# Substitutions in an antibody Fv against 6-O-methylguanine-DNA methyltransferase

One glutamate stood out on the target, a 6-O-methylguanine-DNA methyltransferase from Debaryomycetaceae: it lay in a loop and touched both chains of the starting antibody Fv. All structures and binding outcomes here were computed, with no affinity measurements behind them.

Target sequence: MRLTDESKAFHFGVYSIVFQIPYGKVTSYGHIAYLLNKPQNSRQVGSSLKHCSFIISQLNENLDPSNSDWLNVNELPWWRVVSSSGKISPREANGQYIQRDKLLQENVAVSEGHMVDMDEYGWFPEDINY

Starting Fv: VH: QVQLKQSDAELVKPGASVKISCKASGYNFTMYLLHWVKQKPEQGLDWIGYIIPNSRKAKYNEKFKDKVTLTADKSSSTASMHLNSLTSEDSAVYFCKRDEYGISYWGQGTTLTVSS VL: DILMTQSHKFMSTSVGDRVSITCKASQDIEDVLAWYQQKPGRSPKVLIYSASTRHTGVPDRFTGSGSGTDFTLTISNVQSEDLTDYFCQQLFILEDTFGVGTKLELK

Backbone model:
């Protein structure tokens, strides 16, 4: 499946922003979309993160790891992205518990309702360089 | 089996401080929050706060933030609650608890009696 | 804060009766609610978790129902050992809150 240049630019922006989420902080799909100037595209941010291995492999085509545009999917902190209410996205199998465990390792508490306190752990910059 | 073993009942005088401990076994102590709850006779349960055992970072109910300090020791799998400046209003049963998959595992409770 | 309200502090019943205890949350907590039984001098015992799932070893005369804001614990065929305290707890957010409890008494 081939990505368009416009789609590639969107996905690269998503991953660039996600790499900048500080350790021990979270942000929302909607806020990432806002930072990209595409505030109606929060679902597409979610899809970008869901399919990040495939998409990053295509973004990295013809790049070597020394290139500043090369993305290391293994270091992408996808677990730092939740809904605007702080809800961890539903996932197949035990995926919500995988995200919970990664967040707890960064000292971000997660409730039994799979909620993160966005007032305490939220990261919501007004703009960002990517 | 998940177990939370709390320290013995305490009888203390007003103005003193006390430490109530909760020793965990049967699970990975650092992978779950530990909560503390206060229960007075004939009254409901009050949530005191939780601690993240790995970082020892705690979150407190505003009502208790000046009364209580929560600590955790990973090497002994033990969480502790320190209460200061005790008054008769602090007389209660105190529980530690841990949640997993919607189920709470409770310690047996520690009775604190503050009496002059 | 999510306030949990149990409207009846006391309820009178007879052995063999059916009784329902209600709990209302001040906001939507989905189904992330537990019901407890507590006998004097003991720790709370989980009866129901996730609003309607009976904990292992709990008799099937205990039934939980509801979601969102309105929840019910129903005890069918009340037994003498059931005449004790019951309360709800939300676990939806980390700041745990509890209903004040309902004491079942013999009529």
């Amino acid at each position: 499946m081939r990505l368009t240049d416009e789609s590639k630019a969107f996905h690269f922006g998503v991953y660039s922003i996600v790499f900048q989420i500080p350790y021990g902080k979270v942000t929302s799909y909607g806020h990432i979309a806002y930072l990209l100037n595409k505030p109606q595209n929060s679902r597409q941010v979610g899809s970008s993160l869901k399919h990040c291995s495939f998409i990053i492999s295509q973004l990295n085509e013809n790049l070597d790891p020394s290139n500043s545009d090369w993305l290391n999917v293994n270091e992408l902190p996808w677990w730092r992205v939740v809904s605007s209410s702080g809800k961890i996205s539903p996932r197949e199998a035990n995926g919500q518990y995988i995200q919970r465990d990664k967040l707890l390792q960064e000292n971000v508490a997660v409730s039994e309702g799979h909620m993160v306190d966005m007032d305490e752990y939220g990261w919501f910059p007004e703009d960002i360089n990517y | 089996q998940v177990q939370l073993k709390q320290s013995d009942a305490e009888l203390v005088k007003p103005g003193a401080s006390v430490k109530i401990s909760c020793k965990a076994s049967g699970y990975n102590f650092t992978m779950y929050l530990l909560h503390w709850v206060k229960q007075k006779p004939e009254q409901g349960l009050d949530w005191i706060g939780y601690i993240i055992p790995n970082s020892r970072k705690a979150k407190y109910n505003e009502k208790f933030k000046d009364k209580v300090t929560l600590t955790a020791d990973k090497s002994s799998s033990t969480a502790s609650m320190h209460l200061n400046s005790l008054t008769s209003e602090d007389s209660a049963v105190y529980f530690c608890k841990r949640d997993e998959y919607g189920i709470s595992y409770w310690g047996q409770g520690t009775t604190l009696t503050v009496s002059s | 804060d999510i306030l949990m309200t149990q409207s009846h502090k006391f309820m009178s019943t007879s052995v063999g009766d059916r009784v329902s205890i209600t709990c209302k949350a001040s906001q939507d907590i989905e189904d992330v609610l537990a019901w407890y039984q507590q006998k004097p001098g003991r720790s709370p015992k989980v009866l129901i978790y996730s609003a309607s799932t009976r904990h292992t070893g709990v008799p099937d005369r205990f039934t939980g129902s509801g979601s969102g804001t309105d929840f019910t614990l129903t005890i069918s065929n009340v037994q003498s050992e059931d005449l004790t305290d019951y309360f709800c707890q939300q676990l939806f957010i980390l700041e745990d809150t509890f209903g004040v409890g309902t004491k079942l008494e013999l009529k």

Residues were numbered sequentially along each chain, not by an antibody scheme. The glutamate was target E112, and the site also took in target N107, A109, D117 and E120. Each step made one substitution in the current lead and was compared with it.

## Step 1: heavy-chain G102I

Heavy-chain G102I, in CDR-H3, gave a far lower predicted affinity. The glycine backbone had hydrogen-bonded to target E112. With isoleucine, the complex could not be modelled confidently, so the new contacts were unknown. The loop may have needed glycine's small size or backbone freedom. The starting design remained the lead.

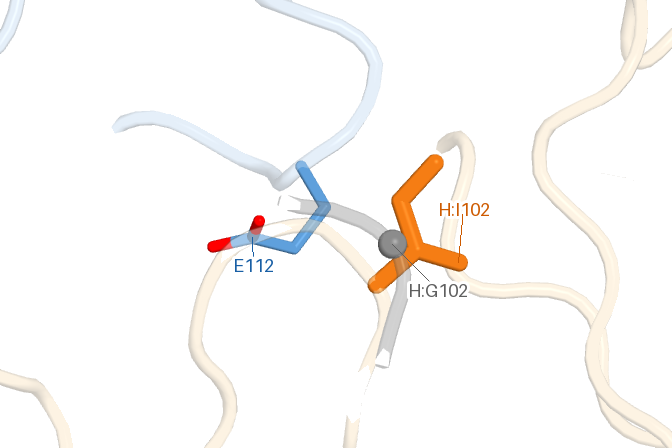
Heavy-chain G102I beside target E112, with the old side chain gray, the new one orange and target residues blue. Here and below, any dashes link polar atoms that lie close in one sampled model; the description keeps to bonds found in a majority of the models.

## Step 2: heavy-chain S55A

Predicted affinity rose with heavy-chain S55A, in CDR-H2. Serine had hydrogen-bonded to target N107 and rested against it; alanine kept only the packing. Elsewhere, light-chain F92 gained contact with target G113. The hydroxyl's bond may not have repaid the cost of shedding water. This variant became the current lead.

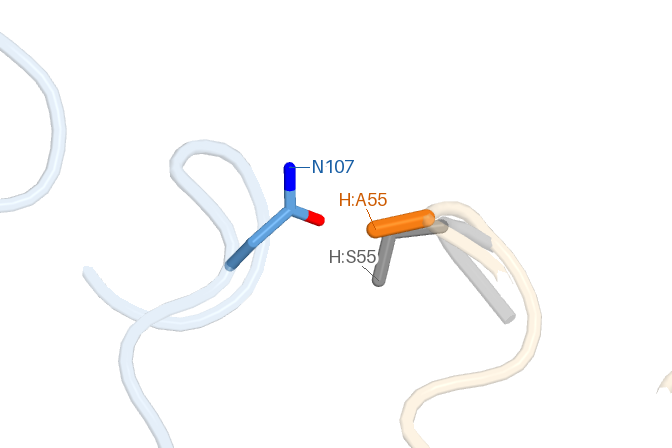
Heavy-chain S55A next to target N107.

## Step 3: heavy-chain K59L

Heavy-chain K59L, also in CDR-H2, lowered predicted affinity. Lysine had formed salt bridges with target D117 and E120, whereas leucine merely lay against E120. A new hydrogen bond from heavy-chain Y50 to target Y121 apparently did not make up for losing the positive charge at this acidic patch. Lysine stayed.

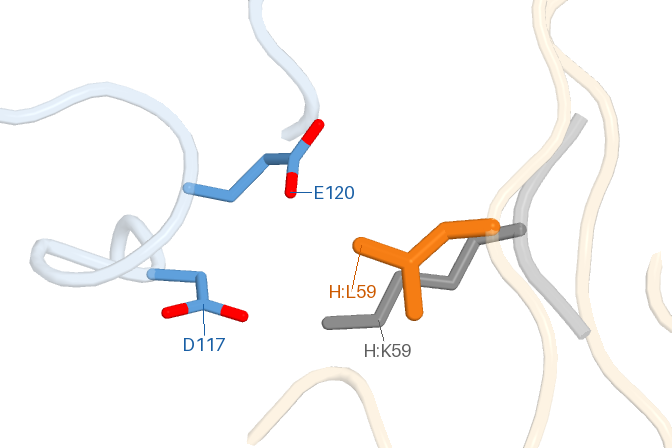
Heavy-chain K59L with target D117 and E120.

## Step 4: light-chain L33V

With light-chain L33V, in CDR-L1, predicted affinity was essentially unchanged. Neither side chain touched the target consistently, which probably explained the indifference, although light-chain F92 lost its packing against target G113. The substitution was not kept.

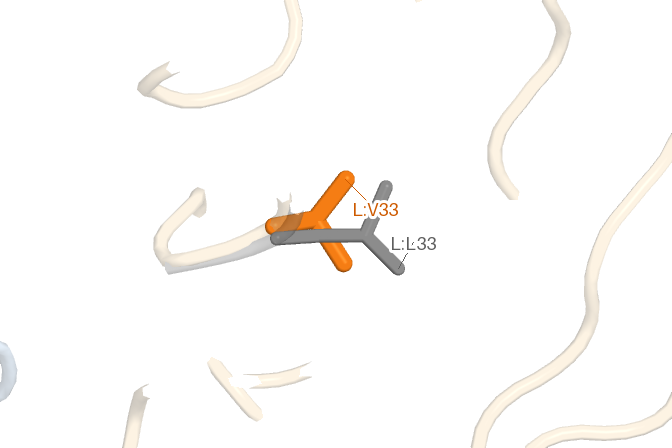
Light-chain L33V, with no target residue near enough to draw.

## Step 5: light-chain D96E

Light-chain D96E, in CDR-L3, produced a higher predicted affinity. Aspartate had made no lasting target contact, and the longer glutamate just grazed target E112. Heavy-chain D99 now also lay close to the like charge of E112, and light-chain F92 stopped packing against target G113. These contacts did not explain the gain. D96E joined S55A in the current lead.

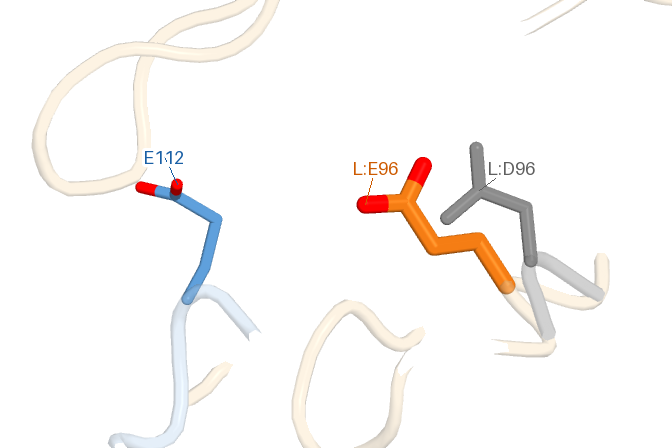
Light-chain D96E near target E112.

## Step 6: heavy-chain L33W

Predicted affinity fell sharply with heavy-chain L33W, in CDR-H1. Leucine had touched target A109; tryptophan reached L104 and V110 as well. Heavy-chain Y101 gained packing against target R100, and light-chain F92 against G113. However, heavy-chain M31 lost its backbone hydrogen bond to target R100 and its contact with D101, suggesting that the large ring had pushed CDR-H1 off that helix. The lead kept leucine.

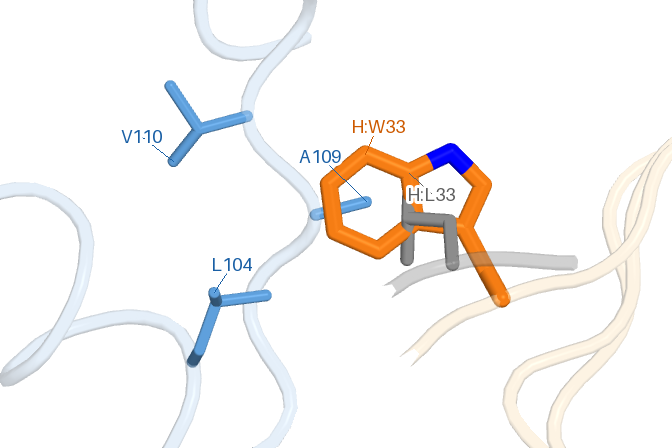
Heavy-chain L33W with target L104, A109 and V110.

## Step 7: light-chain L94F

Light-chain L94F, in CDR-L3, left predicted affinity lower. Both side chains lay against target A109, V110 and S111, so the contacts offered no clear cause. The rigid aromatic ring may have fitted this stretch of loop less well. It was discarded.

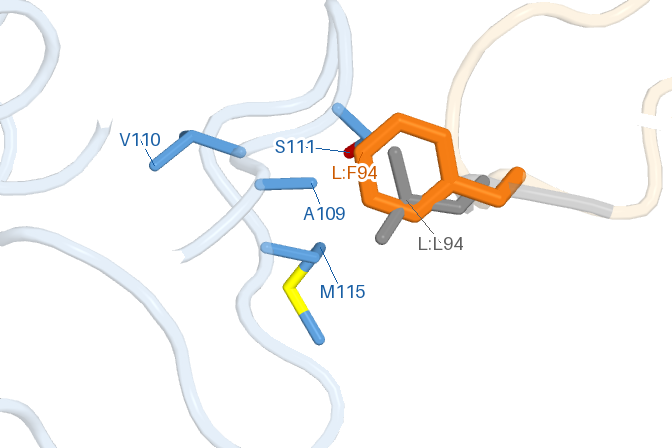
Light-chain L94F with target A109, V110, S111 and M115.

## Step 8: heavy-chain D99K

A large drop in predicted affinity followed heavy-chain D99K, in CDR-H3. Aspartate had sat against target E112 despite their shared charge. Lysine also touched E112 but formed no salt bridge, and heavy-chain Y101 lost its backbone hydrogen bond to that glutamate. The aspartate may have helped shape the loop, a role that could outweigh charge repulsion. It was retained.

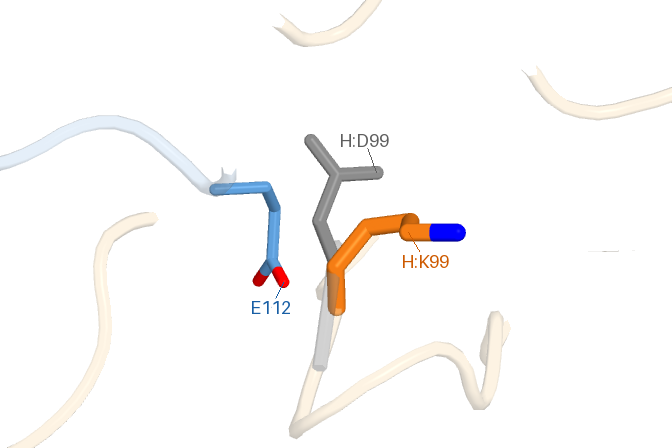
Heavy-chain D99K beside target E112.

## Step 9: light-chain I93V

Light-chain I93V, in CDR-L3, made no appreciable difference to predicted affinity. Both residues only brushed target S111, so the extra carbon of isoleucine seemed to contribute little. The current lead stood.

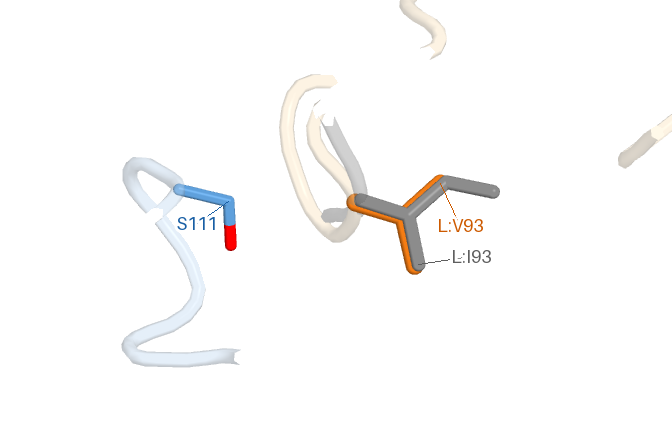
Light-chain I93V near target S111.

## Step 10: heavy-chain L33V

Predicted affinity held level with heavy-chain L33V. Leucine's packing against target A109 gave way to glancing contacts with L104 and A109, and heavy-chain D99 was no longer near the charge of target E112. This position appeared to tolerate a smaller side chain much better than a larger one. Valine was not adopted.

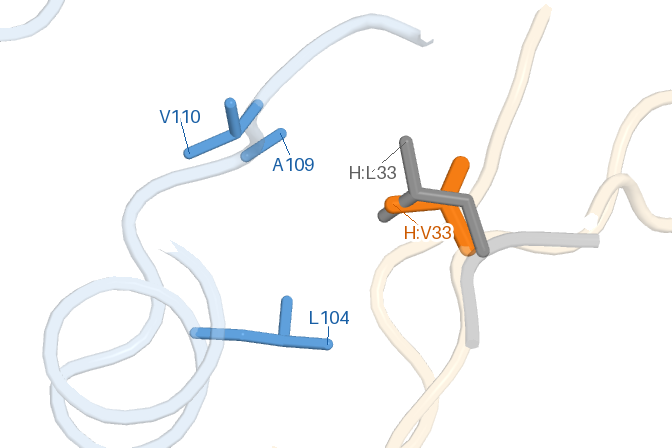
Heavy-chain L33V with target L104, A109 and V110.

## Step 11: heavy-chain N54T

Heavy-chain N54T, in CDR-H2, left predicted affinity about where it was. Asparagine had skimmed target Q105 and N107, while threonine hydrogen-bonded to N107. Light-chain F92 gained contact with target G113, and heavy-chain M31 lost contact with Q105. As in step 2, a hydrogen bond to N107 seemed to be worth little. The lead was unchanged.

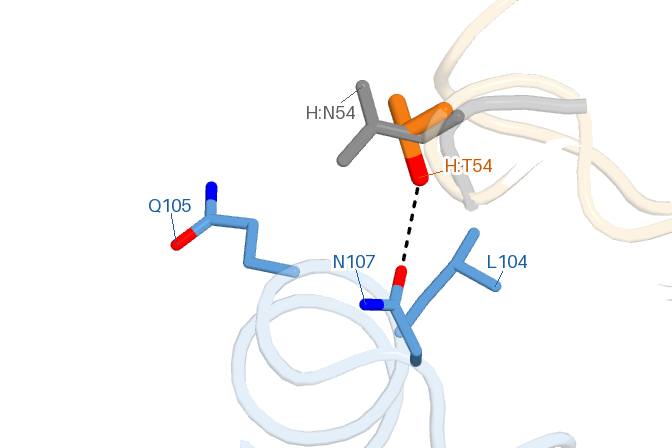
Heavy-chain N54T with target L104, Q105 and N107.

## Step 12: heavy-chain Y101R

Heavy-chain Y101R, in CDR-H3, raised predicted affinity. Arginine preserved tyrosine's packing against target Y97 and its backbone hydrogen bond to E112, and added a hydrogen bond to target N94. Its long side chain could lie along the aromatic ring while offering donors at its tip, a likely source of the gain. Y101R entered the current lead alongside S55A and D96E.

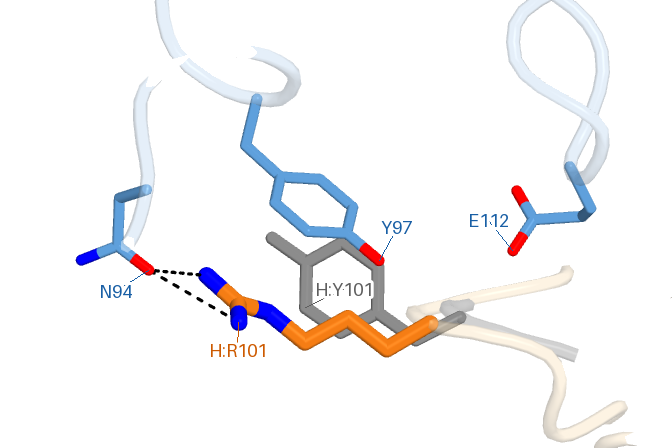
Heavy-chain Y101R with target N94, Y97 and E112.

## Step 13: heavy-chain I52Y

Predicted affinity was much lower with heavy-chain I52Y, in CDR-H2. Like isoleucine, tyrosine touched target N107 and A109, and it added hydrogen bonds to target Y121 and the N107 backbone. Yet heavy-chain M31 again lost its backbone bond to target R100. The added bulk had probably shifted the neighbouring CDR-H1. Isoleucine stayed.

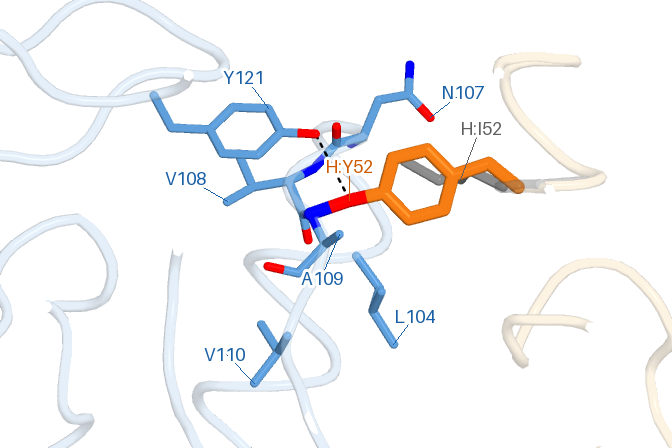
Heavy-chain I52Y with target L104, N107, V108, A109, V110 and Y121.

## Step 14: heavy-chain L33W

Heavy-chain L33W, now in the lead carrying Y101R, again cut predicted affinity steeply. Tryptophan extended leucine's contact with target A109 to L104 and V110, and heavy-chain N54 gained a hydrogen bond to target N107. Heavy-chain M31 lost its hold on target R100 and D101 as before, and heavy-chain I52 no longer touched A109. The repeat supported crowding as the cause, and the variant was dropped.

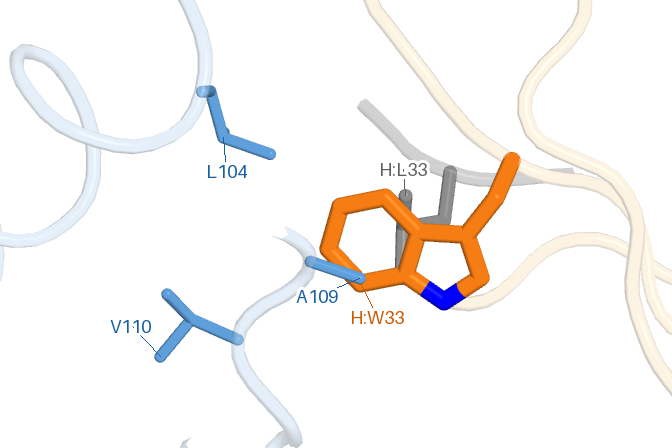
Heavy-chain L33W beside target L104, A109 and V110.

## Step 15: heavy-chain G102P

With heavy-chain G102P, predicted affinity was far lower. Proline has no backbone NH to donate, and glycine's hydrogen bond to target E112 vanished, leaving no stable contact. Heavy-chain R101 lost its bonds to target N94 and E112. Heavy-chain E100 instead met E112, making a backbone hydrogen bond but bringing a like charge close. CDR-H3 had apparently rearranged, and glycine was kept.

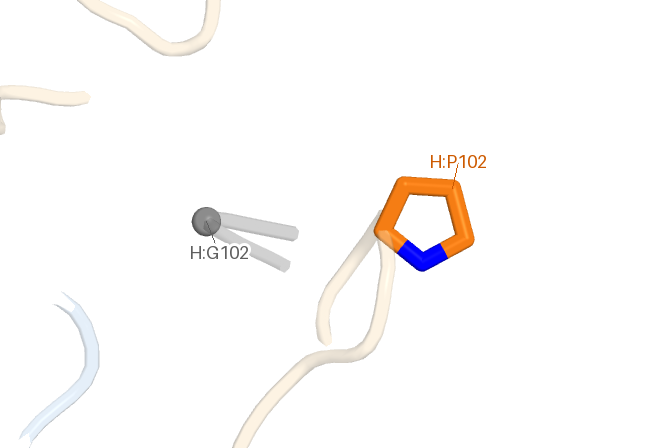
Heavy-chain G102P, with the old binder laid onto the new pose and no target residue near enough to draw.

## Step 16: light-chain L94I

Light-chain L94I brought little change in predicted affinity. Of leucine's partners, target A109, V110 and S111, isoleucine retained only S111, while heavy-chain Y50 gained a hydrogen bond to target Y121. Taken with step 7, this suggested that side-chain size mattered more here than the extent of contact. Leucine remained.

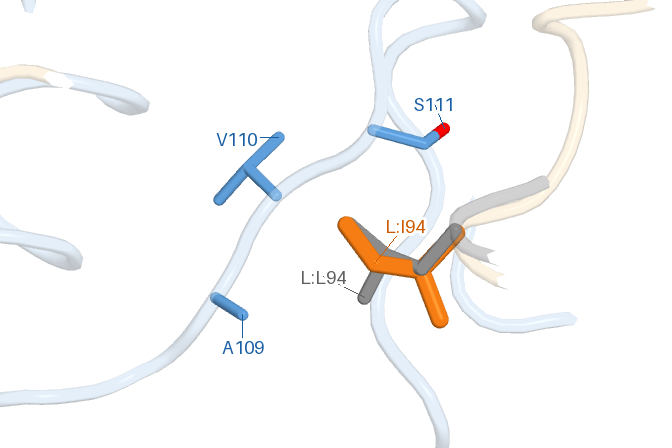
Light-chain L94I with target A109, V110 and S111.

## The final design

The best design combined heavy-chain S55A and Y101R with light-chain D96E. Its predicted affinity was far higher than that of the start, and its interface was modelled with confidence.

Final Fv: VH: QVQLKQSDAELVKPGASVKISCKASGYNFTMYLLHWVKQKPEQGLDWIGYIIPNARKAKYNEKFKDKVTLTADKSSSTASMHLNSLTSEDSAVYFCKRDERGISYWGQGTTLTVSS VL: DILMTQSHKFMSTSVGDRVSITCKASQDIEDVLAWYQQKPGRSPKVLIYSASTRHTGVPDRFTGSGSGTDFTLTISNVQSEDLTDYFCQQLFILEETFGVGTKLELK

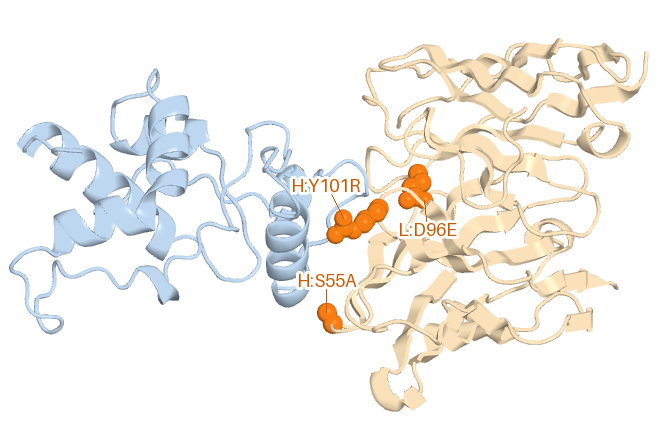
The whole final complex, with the target pale blue, the binder pale orange and side chains that differ from the start as orange spheres.

## What the predictions favored

The predictions favored backbone hydrogen bonds to the target's S111–G113 loop, made by heavy-chain R101 and G102 and light-chain L91 and F92. Heavy-chain position 102 did best as glycine, and position 99 as aspartate despite the charge of target E112. Arginine suited heavy-chain position 101, facing target N94 and Y97. Target D117 and E120 called for positive charge: lysine beat leucine at heavy-chain position 59, and the unvaried heavy-chain K57 also paired with E120.

Around target N107 and A109, the preference was for modest aliphatic side chains: leucine or valine at heavy-chain 33, isoleucine at heavy-chain 52, alanine at heavy-chain 55, and leucine or isoleucine at light-chain 94. Glutamate was preferred to aspartate at light-chain 96, for unclear reasons.

The changes to avoid were large aromatics at heavy-chain 33 and 52 or light-chain 94, and any that disturbed the CDR-H3 bonds to target E112. Extra contacts did not rescue predicted affinity in variants that lost the backbone bond from heavy-chain M31 to target R100.